# Mutating an antibody Fv against a Halalkalibacter Nif11 domain-containing protein

The binder covers a largely helical surface of this Halalkalibacter Nif11 domain-containing protein, where hydrophobic side chains lie beside acidic and basic ones. All structures and changes in binding here are predictions, not measurements.

Target sequence: MNSMEQLVDFLEVVRHDIRLKQNVQALLEQGKEVFVEGLVTLANNEYGYSLDKGEVMRIIEGEIEVAFNNWHQQYINCK

Starting Fv: VH: EVQLVESGGGLVQPGGSLRLSCAASGFTFSNHTMSWVRQAPGKGPEWVANISHNSKYIHYVDSVKGRFTISRDNAKNSLYLQMNSLRAEDTAVYYCARQHFIIGIFLYWGQGTLVTVSS VL: DIQMTQSPSSLSASVGDRVTVTCRASEFINNFLNWYQQKPGKAPKVLIYAASNLLSGVPSRFSGSGSGTDFTLTISSLQPEDFATYYCQQDVGYSYTFGQGTKLEIK

Predicted complex (target, then binder):
Amino acid sequence: MNSMEQLVDFLEVVRHDIRLKQNVQALLEQGKEVFVEGLVTLANNEYGYSLDKGEVMRIIEGEIEVAFNNWHQQYINCK
Amino acid sequence: EVQLVESGGGLVQPGGSLRLSCAASGFTFSNHTMSWVRQAPGKGPEWVANISHNSKYIHYVDSVKGRFTISRDNAKNSLYLQMNSLRAEDTAVYYCARQHFIIGIFLYWGQGTLVTVSS
Amino acid sequence: DIQMTQSPSSLSASVGDRVTVTCRASEFINNFLNWYQQKPGKAPKVLIYAASNLLSGVPSRFSGSGSGTDFTLTISSLQPEDFATYYCQQDVGYSYTFGQGTKLEIK
């Protein structure tokens, strides 16, 4: 099962657990790199998945950037 | 540019059926959760159903369970809603929406297609 | 299901006014509350997610606050283009319930 399939499975678990959803959202607020690292660590270590960080990063970077727009804009402006 | 174009709406009698389609372009359709959201005249939106990128997870609002079926064809970049046993209260504009699969907002919406259920 | 109740149902205000719209959830939803703007003949568009986070491109006069069950949307200085209906929407679990809307009319 590839990382996209495993990620969707894990996010279904997250939908059913409000405390887990809160933890995932808190990671999201810390930026894309911290979010991917935290999400992969949580899913693999606590829930027994085998997510690959590189694949998860590519999935997040593809068509899912709304939640990161303000953070990404700040990063660009600091250059 | 993200585009979602709904079709298949129309006038139908109670108990009848309609199949709505949504053609997607401007993004990788097969990577996204998709939803149908409807809005009755003069009322707020009501989420109807969503479907994961691979069709493994499908959810419905209670009022349509057993009557409506959401599906997708990733090869055709298309989303569908089969509506059976239609009722007057199903009258609404039906929107195809791309739903952010992490935070759950309905970020991109089509123009909508009108479904009228009337004798 | 979680019920979302908005108030007021409608209001009239002048350009430059500060406007506040409230949304109350029937049960605890943390900060899983989003705000949408809808203009006549158009689909809704999201302004704010997770109670207070402004989407890119949304004017800074819009802000959101609240947690738990009580939430507010504020427009700090009303502009003519802000004439619209505003909806709150919760996203806890599989339930994505919208409020009934607040119609904002510009005098």
């Amino acid at each position: 099962m590839n990382s996209m399939e495993q990620l969707v499975d894990f996010l279904e678990v997250v939908r059913h657990d409000i405390r887990l959803k809160q933890n995932v959202q808190a990671l999201l607020e810390q930026g894309k790199e911290v979010f991917v690292e935290g999400l992969v660590t949580l899913a693999n270590n606590e829930y027994g998945y085998s997510l690959d960080k590189g694949e998860v990063m590519r999935i997040i970077e593809g068509e899912i950037e709304v939640a990161f727009n303000n953070w990404h804009q700040q990063y660009i402006n600091c250059k | 540019e993200v585009q979602l174009v709904e079709s298949g709406g129309g006038l139908v009698q109670p108990g009848g059926s309609l199949r709505l389609s949504c053609a997607a372009s401007g993004f990788t359709f097969s990577n996204h959760t998709m939803s149908w959201v409807r809005q009755a005249p003069g009322k707020g939106p009501e989420w109807v159903a969503n479907i994961s990128h691979n069709s493994k997870y499908i959810h419905y609002v209670d009022s349509v369970k057993g009557r409506f079926t959401i599906s997708r064809d990733n090869a055709k970049n298309s989303l569908y809603l089969q509506m059976n046993s239609l009722r007057a209260e199903d009258t609404a504009v039906y929107y195809c929406a791309r739903q952010h699969f992490i935070i759950g907002i309905f970020l991109y919406w089509g123009q909508g297609t009108l479904v009228t259920v009337s004798s | 299901d979680i019920q979302m109740t908005q108030s007021p149902s409608s209001l009239s205000a002048s350009v430059g006014d500060r406007v506040t719209v409230t949304c109350r959830a029937s049960e605890f939803i943390n900060n899983f509350l989003n705000w949408y703007q809808q203009k006549p003949g158009k689909a809704p568009k999201v302004l704010i997610y997770a109670a207070s986070n402004l989407l890119s491109g949304v004017p800074s006069r819009f802000s959101g606050s609240g947690s738990g069950t009580d939430f507010t949307l504020t427009i700090s200085s009303l502009q003519p283009e802000d004439f619209a209906t505003y909806y709150c929407q919760q996203d806890v679990g599989y339930s994505y319930t919208f409020g009934q809307g607040t119609k904002l009319e510009i005098k």

H: and L: mark the binder's heavy and light chains, each numbered sequentially, and unprefixed residues belong to the target. At the start, CDR-H2 meets M4, E5, V8, D9 and E12, while CDR-H3 lies against hydrophobic L7, L11, F35 and I64. The light chain covers much of the stretch from R15 to Q25. Each design mutates the incumbent, the best design so far.

## H:N50K/H:R98S

With H:N50K/H:R98S, predicted affinity for the target falls. In CDR-H2, position 50 trades a faint contact with R15 for one with H16, while position 98 in CDR-H3 has no stable contact either way. The pose shifts, gaining contacts at V8 and E12 but losing others at M4, E5 and E63. Neither mutation can be blamed individually.

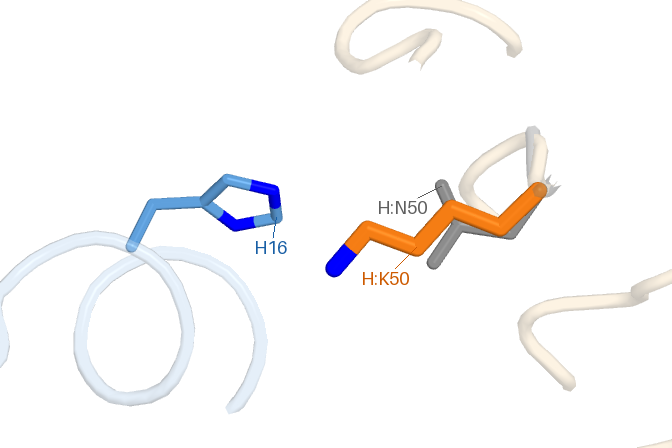
H:N50K near H16, with the old binder overlaid on the new pose, the old side chain gray, the new one orange and target residues blue. Dashes in these pictures mark polar contacts in a single prediction; the text goes by what most predictions agree on, which may be fewer bonds.

## H:L107E

The computed effect of H:L107E on binding is neutral. The CDR-H3 leucine makes no lasting contact, and glutamate only grazes V66. The pose moves and L:K45 reaches W71, without apparent benefit, so the starting design remains the incumbent.

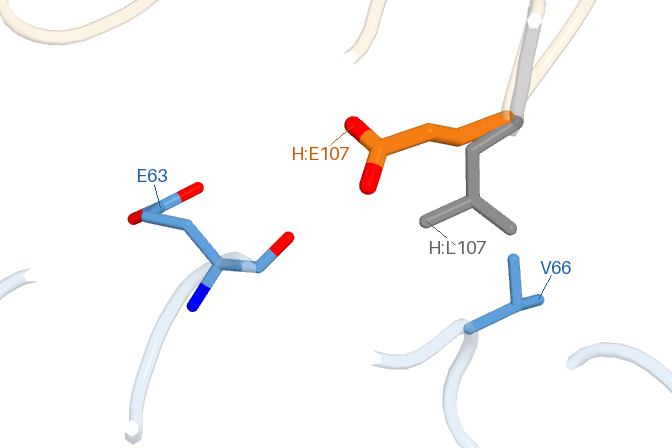
H:L107E near E63 and V66, with the old binder overlaid on the new pose.

## H:H53R

The predicted interface for H:H53R is far worse than the incumbent's. The CDR-H2 histidine rests on M4 and V8 and hydrogen-bonds to E5. A long, charged arginine may fit poorly there, but the variant has no reliable pose from which to read a cause.

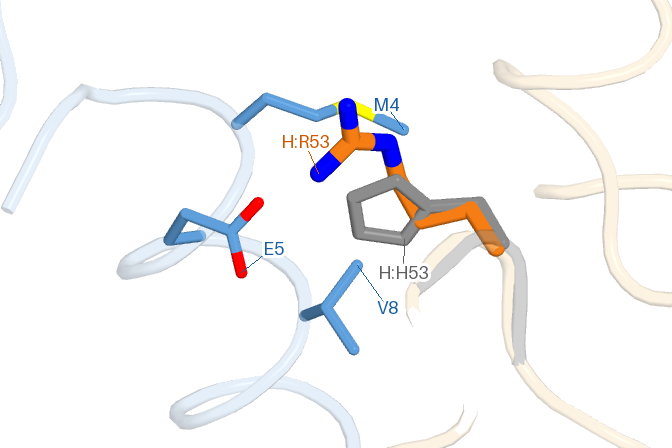
H:H53R near M4, E5 and V8, with the variant overlaid on the earlier pose.

## H:K56H

With H:K56H present, the binder's hold is expected to loosen. The CDR-H2 lysine forms a salt bridge with D9, which the shorter, mostly uncharged histidine does not replace. That loss plausibly outweighs new packing on M4, Q25 and W71.

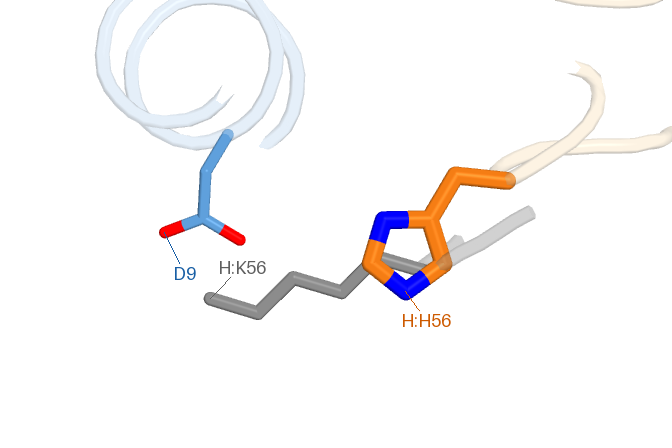
H:K56H beside D9.

## H:F101L/H:G104D/H:L107E

The modelled binding outcome for H:F101L/H:G104D/H:L107E is a gain, making it the incumbent. In CDR-H3, leucine 101 keeps the packing on L11 and I64, gives up L7 and adds a backbone hydrogen bond to R15. Glycine 104 has no stable contact, whereas aspartate bridges both R15 and K21, a natural match for this basic pair. H:E107 again only grazes V66, and the light chain adds packing on Q25 and W71. Since H:L107E alone is neutral, the other mutations probably matter more, though their shares are unknown.

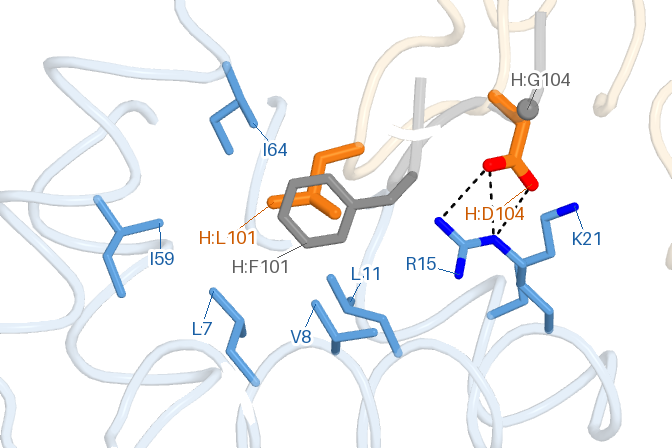
H:F101L and H:G104D among L11, R15, K21 and I64.

## H:L101Y/L:D91Q

The H:L101Y/L:D91Q variant is predicted to bind more weakly than the incumbent. Tyrosine keeps I64 and reaches M4, but loses L11 and the backbone bond to R15, and the pose shifts. Position 91 in CDR-L3 retains its backbone bond to K21. The bulkier, more polar tyrosine is the likelier cause, although it is not isolated.

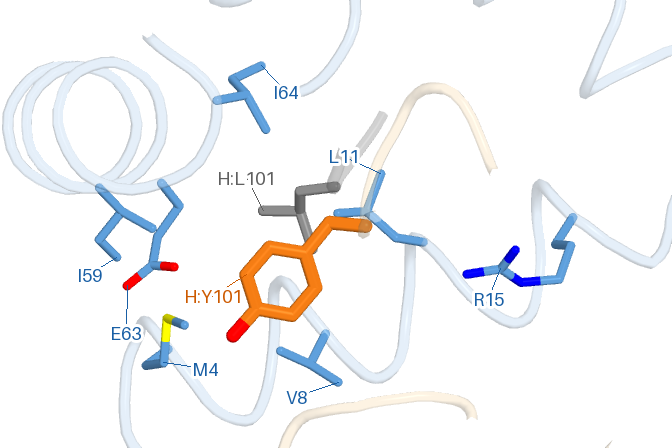
H:L101Y with M4, L11, R15 and I64.

## L:A50F

With L:A50F, computed affinity stays about where it is. The CDR-L2 alanine touches Q25, and phenylalanine extends that packing to L28. The H:D104 bridge to K21 and two heavy-chain hydrogen bonds to E5 disappear, perhaps cancelling the benefit. The incumbent stands.

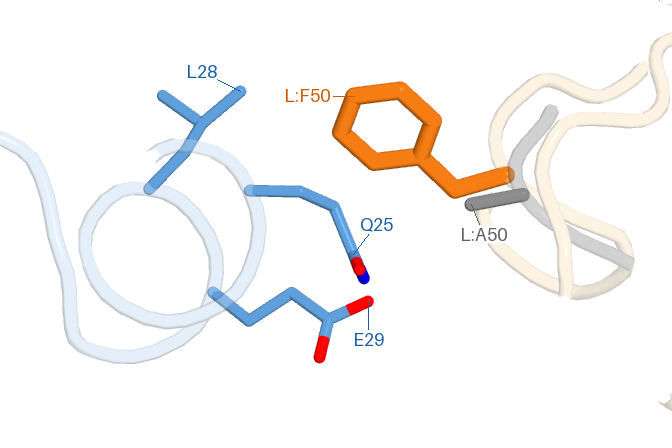
L:A50F near Q25, L28 and E29.

## H:N54H/H:I103R

The predicted effect of H:N54H/H:I103R on binding is a reduction. Arginine 103 in CDR-H3 turns marginal contacts into a hydrogen bond with Q25 and packing on L28. Histidine 54 loses asparagine's bond to E5, and its CDR-H2 neighbours lose contacts at M4, E5 and V8. The loosening of that loop may outweigh the gains.

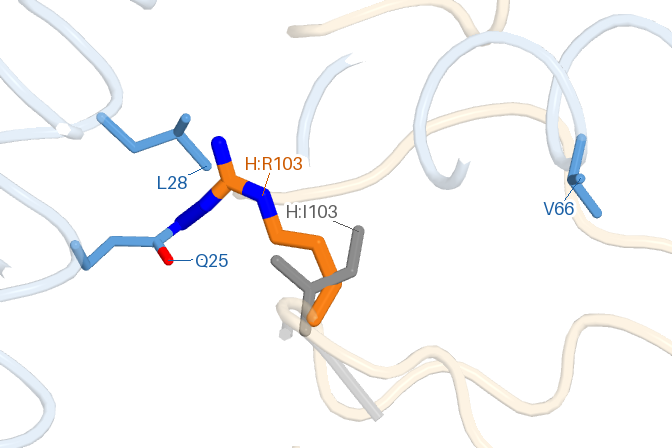
H:I103R near Q25, L28 and V66.

## H:I105L

The modelled interface for H:I105L is worse than the incumbent's. Neither side chain at this CDR-H3 position has a stable target contact. Two hydrogen bonds to E5 vanish, but they also do so with the neutral L:A50F, so the contacts leave this result unexplained.

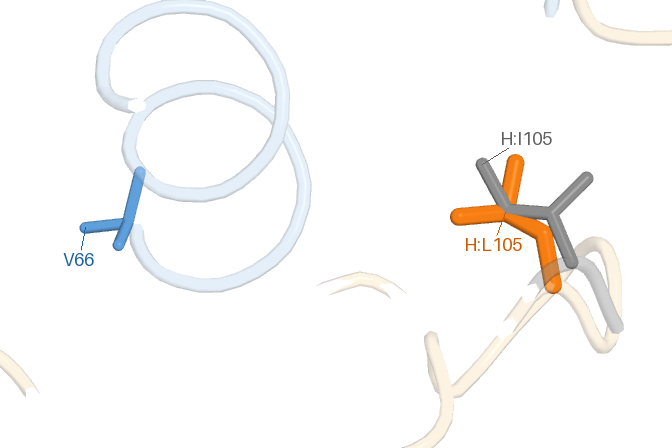
H:I105L with V66.

## L:A50N/L:D91V

With L:A50N/L:D91V present, the binder's hold is expected to stay much the same. Asparagine 50 replaces packing on Q25 with a hydrogen bond, and H:I102 also bonds to Q25 as the E5 bonds drop away. Valine 91 keeps the bond to K21, which uses the binder's backbone and needs no acidic side chain. Neither mutation is kept.

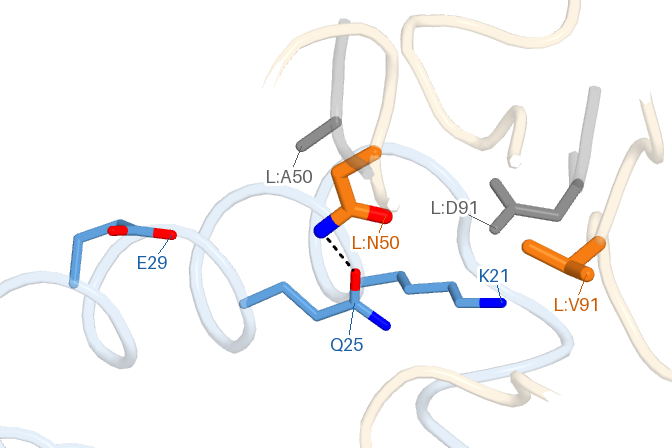
L:A50N and L:D91V near K21, Q25 and E29.

## H:N31R/L:N31D/L:L55I

The computed binding outcome for H:N31R/L:N31D/L:L55I is a wash, and the incumbent stays. In CDR-H1, arginine gives up packing on E63 and only brushes M4 and I59. In CDR-L1, aspartate puts a negative charge near E29, normally unfavorable but without evident net cost here. Position 55 in CDR-L2 has no stable contact before or after.

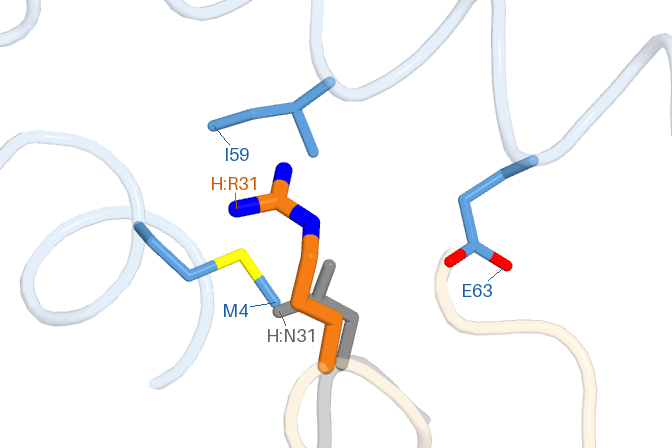
H:N31R near M4, I59 and E63.

## L:A50Q

The L:A50Q variant is predicted to bind about as well as the incumbent and is not kept. Glutamine preserves the packing on Q25 and adds a hydrogen bond, while L:N53 loses its bond to E29. One polar contact appears to substitute for another.

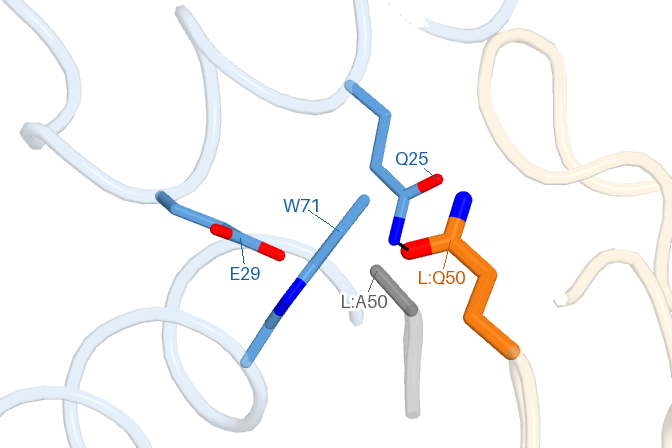
L:A50Q near Q25, E29 and W71.

## H:Y57R/H:I103L/L:V92F

With H:Y57R/H:I103L/L:V92F, predicted affinity is essentially unchanged, so the incumbent remains. In CDR-H2, tyrosine 57 lies across V8, D9 and E12 and hydrogen-bonds to D9, whereas arginine only skims E12, V13 and H16. Position 103 stays marginal. Phenylalanine 92 in CDR-L3 improves on valine's faint contacts by packing on I18 and Q22, and H:T33 engages E12 and R15. These gains may offset the losses.

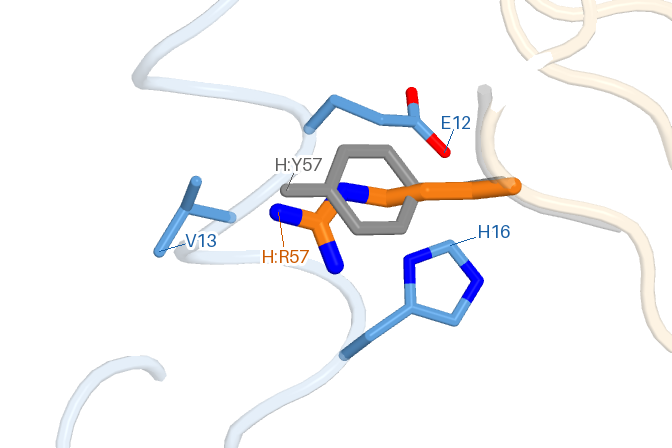
H:Y57R near E12, V13 and H16, with the old binder overlaid on the new pose.

## H:I103L/L:F32V

The modelled effect of H:I103L/L:F32V on binding is a reduction. Leucine 103 now packs on L28. In CDR-L1, however, phenylalanine 32 spans I18, K21 and Q22, and the smaller valine reaches only K21. Losing that broad aromatic face is the likely cost, even though L:V92 picks up I18.

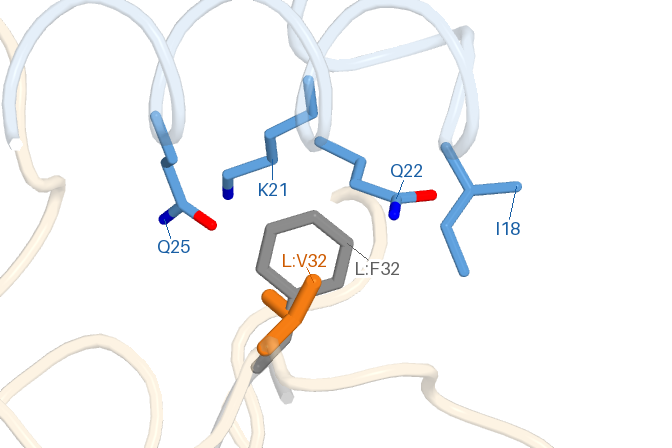
L:F32V with I18, K21, Q22 and Q25.

## L:Y94P

The predicted interface for L:Y94P is better than the incumbent's, and this design takes its place. The CDR-L3 tyrosine hydrogen-bonds to E12 and packs on E12, R15 and H16, yet proline makes no stable contact. H:T33 now bonds to E12 and H:N31 packs on M4 and V8, while CDR-H2 loses contacts at M4 and E5. Proline may stiffen the loop or make room for the heavy chain. Similar rearrangements occur in designs that rank worse, so the contacts alone do not explain the gain.

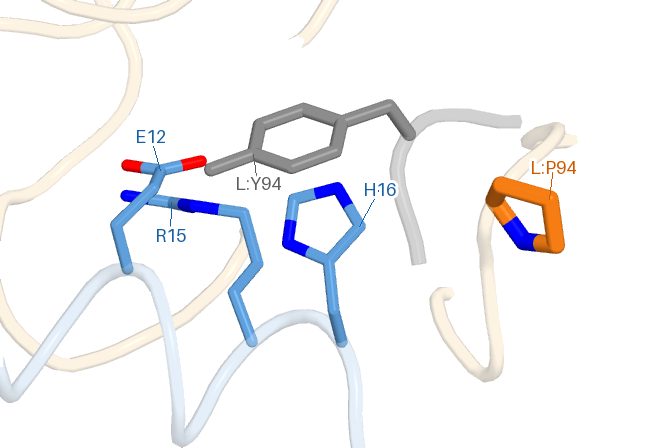
L:Y94P near E12, R15 and H16.

## H:I102V/L:N31E/L:L55Y

With H:I102V/L:N31E/L:L55Y present, the binder's hold is expected to remain similar, and the incumbent stays. Valine 102 in CDR-H3 keeps F35 and I64 and exchanges I60 for L11, preserving the hydrophobic match. Glutamate 31 loses faint contacts with Q25 and E29, and tyrosine 55 gains packing on V66.

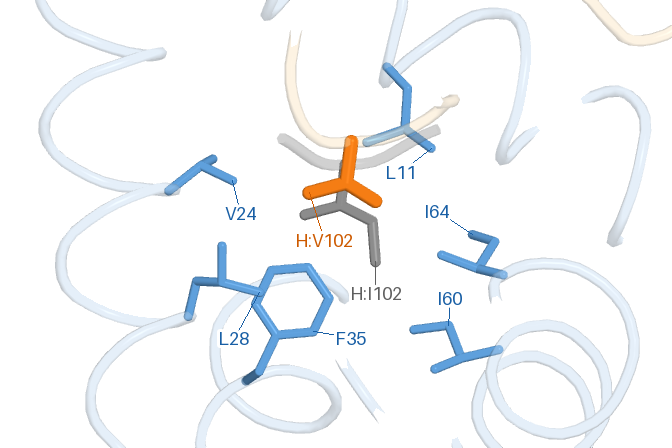
H:I102V among L11, F35, I60 and I64.

## L:N30F/L:D91N

The computed binding outcome for L:N30F/L:D91N is a gain, and both mutations are kept. In CDR-L1, asparagine 30 only grazes Q22, while phenylalanine covers both Q22 and hydrophobic I18. Position 91 retains its backbone bond to K21, H:I102 gains L11, and L:F32 loses Q25. The new aromatic packing is a plausible source, but neither mutation is tested alone.

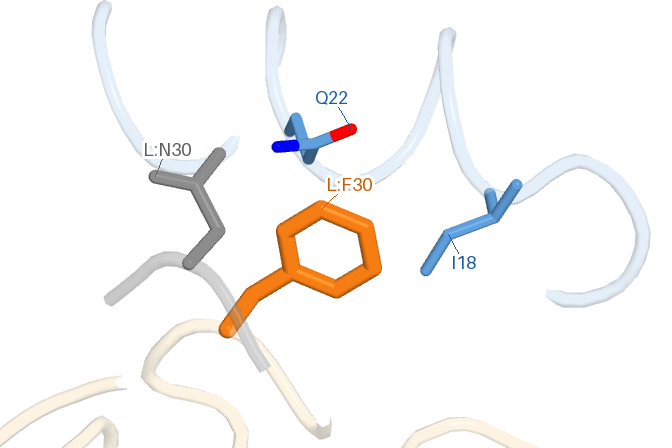
L:N30F beside I18 and Q22.

## The resulting design

The best design carries H:F101L/H:G104D/H:L107E and L:N30F/L:D91N/L:Y94P. Its predicted binding is far better than that of the start, and its interface is modelled with confidence.

Final Fv: VH: EVQLVESGGGLVQPGGSLRLSCAASGFTFSNHTMSWVRQAPGKGPEWVANISHNSKYIHYVDSVKGRFTISRDNAKNSLYLQMNSLRAEDTAVYYCARQHLIIDIFEYWGQGTLVTVSS VL: DIQMTQSPSSLSASVGDRVTVTCRASEFIFNFLNWYQQKPGKAPKVLIYAASNLLSGVPSRFSGSGSGTDFTLTISSLQPEDFATYYCQQNVGPSYTFGQGTKLEIK

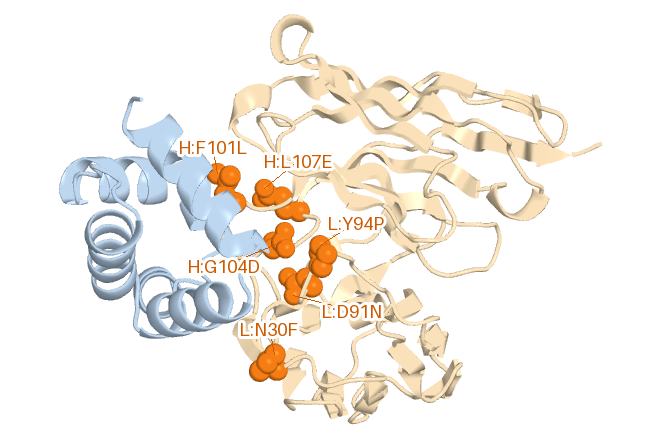
The whole final complex, with the target pale blue, the binder pale orange and the side chains that differ from the start as orange spheres.

## What this target wants

The predictions favor a CDR-H3 that combines aliphatic packing with an acid. H:L101 and H:I102 together cover V8, L11, F35, I64 and F68, and H:D104 pairs with R15 and K21. In the light chain they favor aromatic rings at L:30 and L:32 over I18 and Q22, and proline over tyrosine at L:94. L:91 holds K21 through its backbone with varied side chains.

Around these, H:N31 and H:H53 pack on V8, while H:T33, H:Y57 and H:H59 supply packing and hydrogen bonds at E12 and H16. The bonds to E5 appear dispensable, and extra contacts from L:50 bring no predicted gain.

The predictions argue most strongly against arginine at H:53, and also against histidine at H:56 and leucine at H:105. Tyrosine at H:101 and valine at L:32 look unfavorable too, though each is seen only alongside another mutation.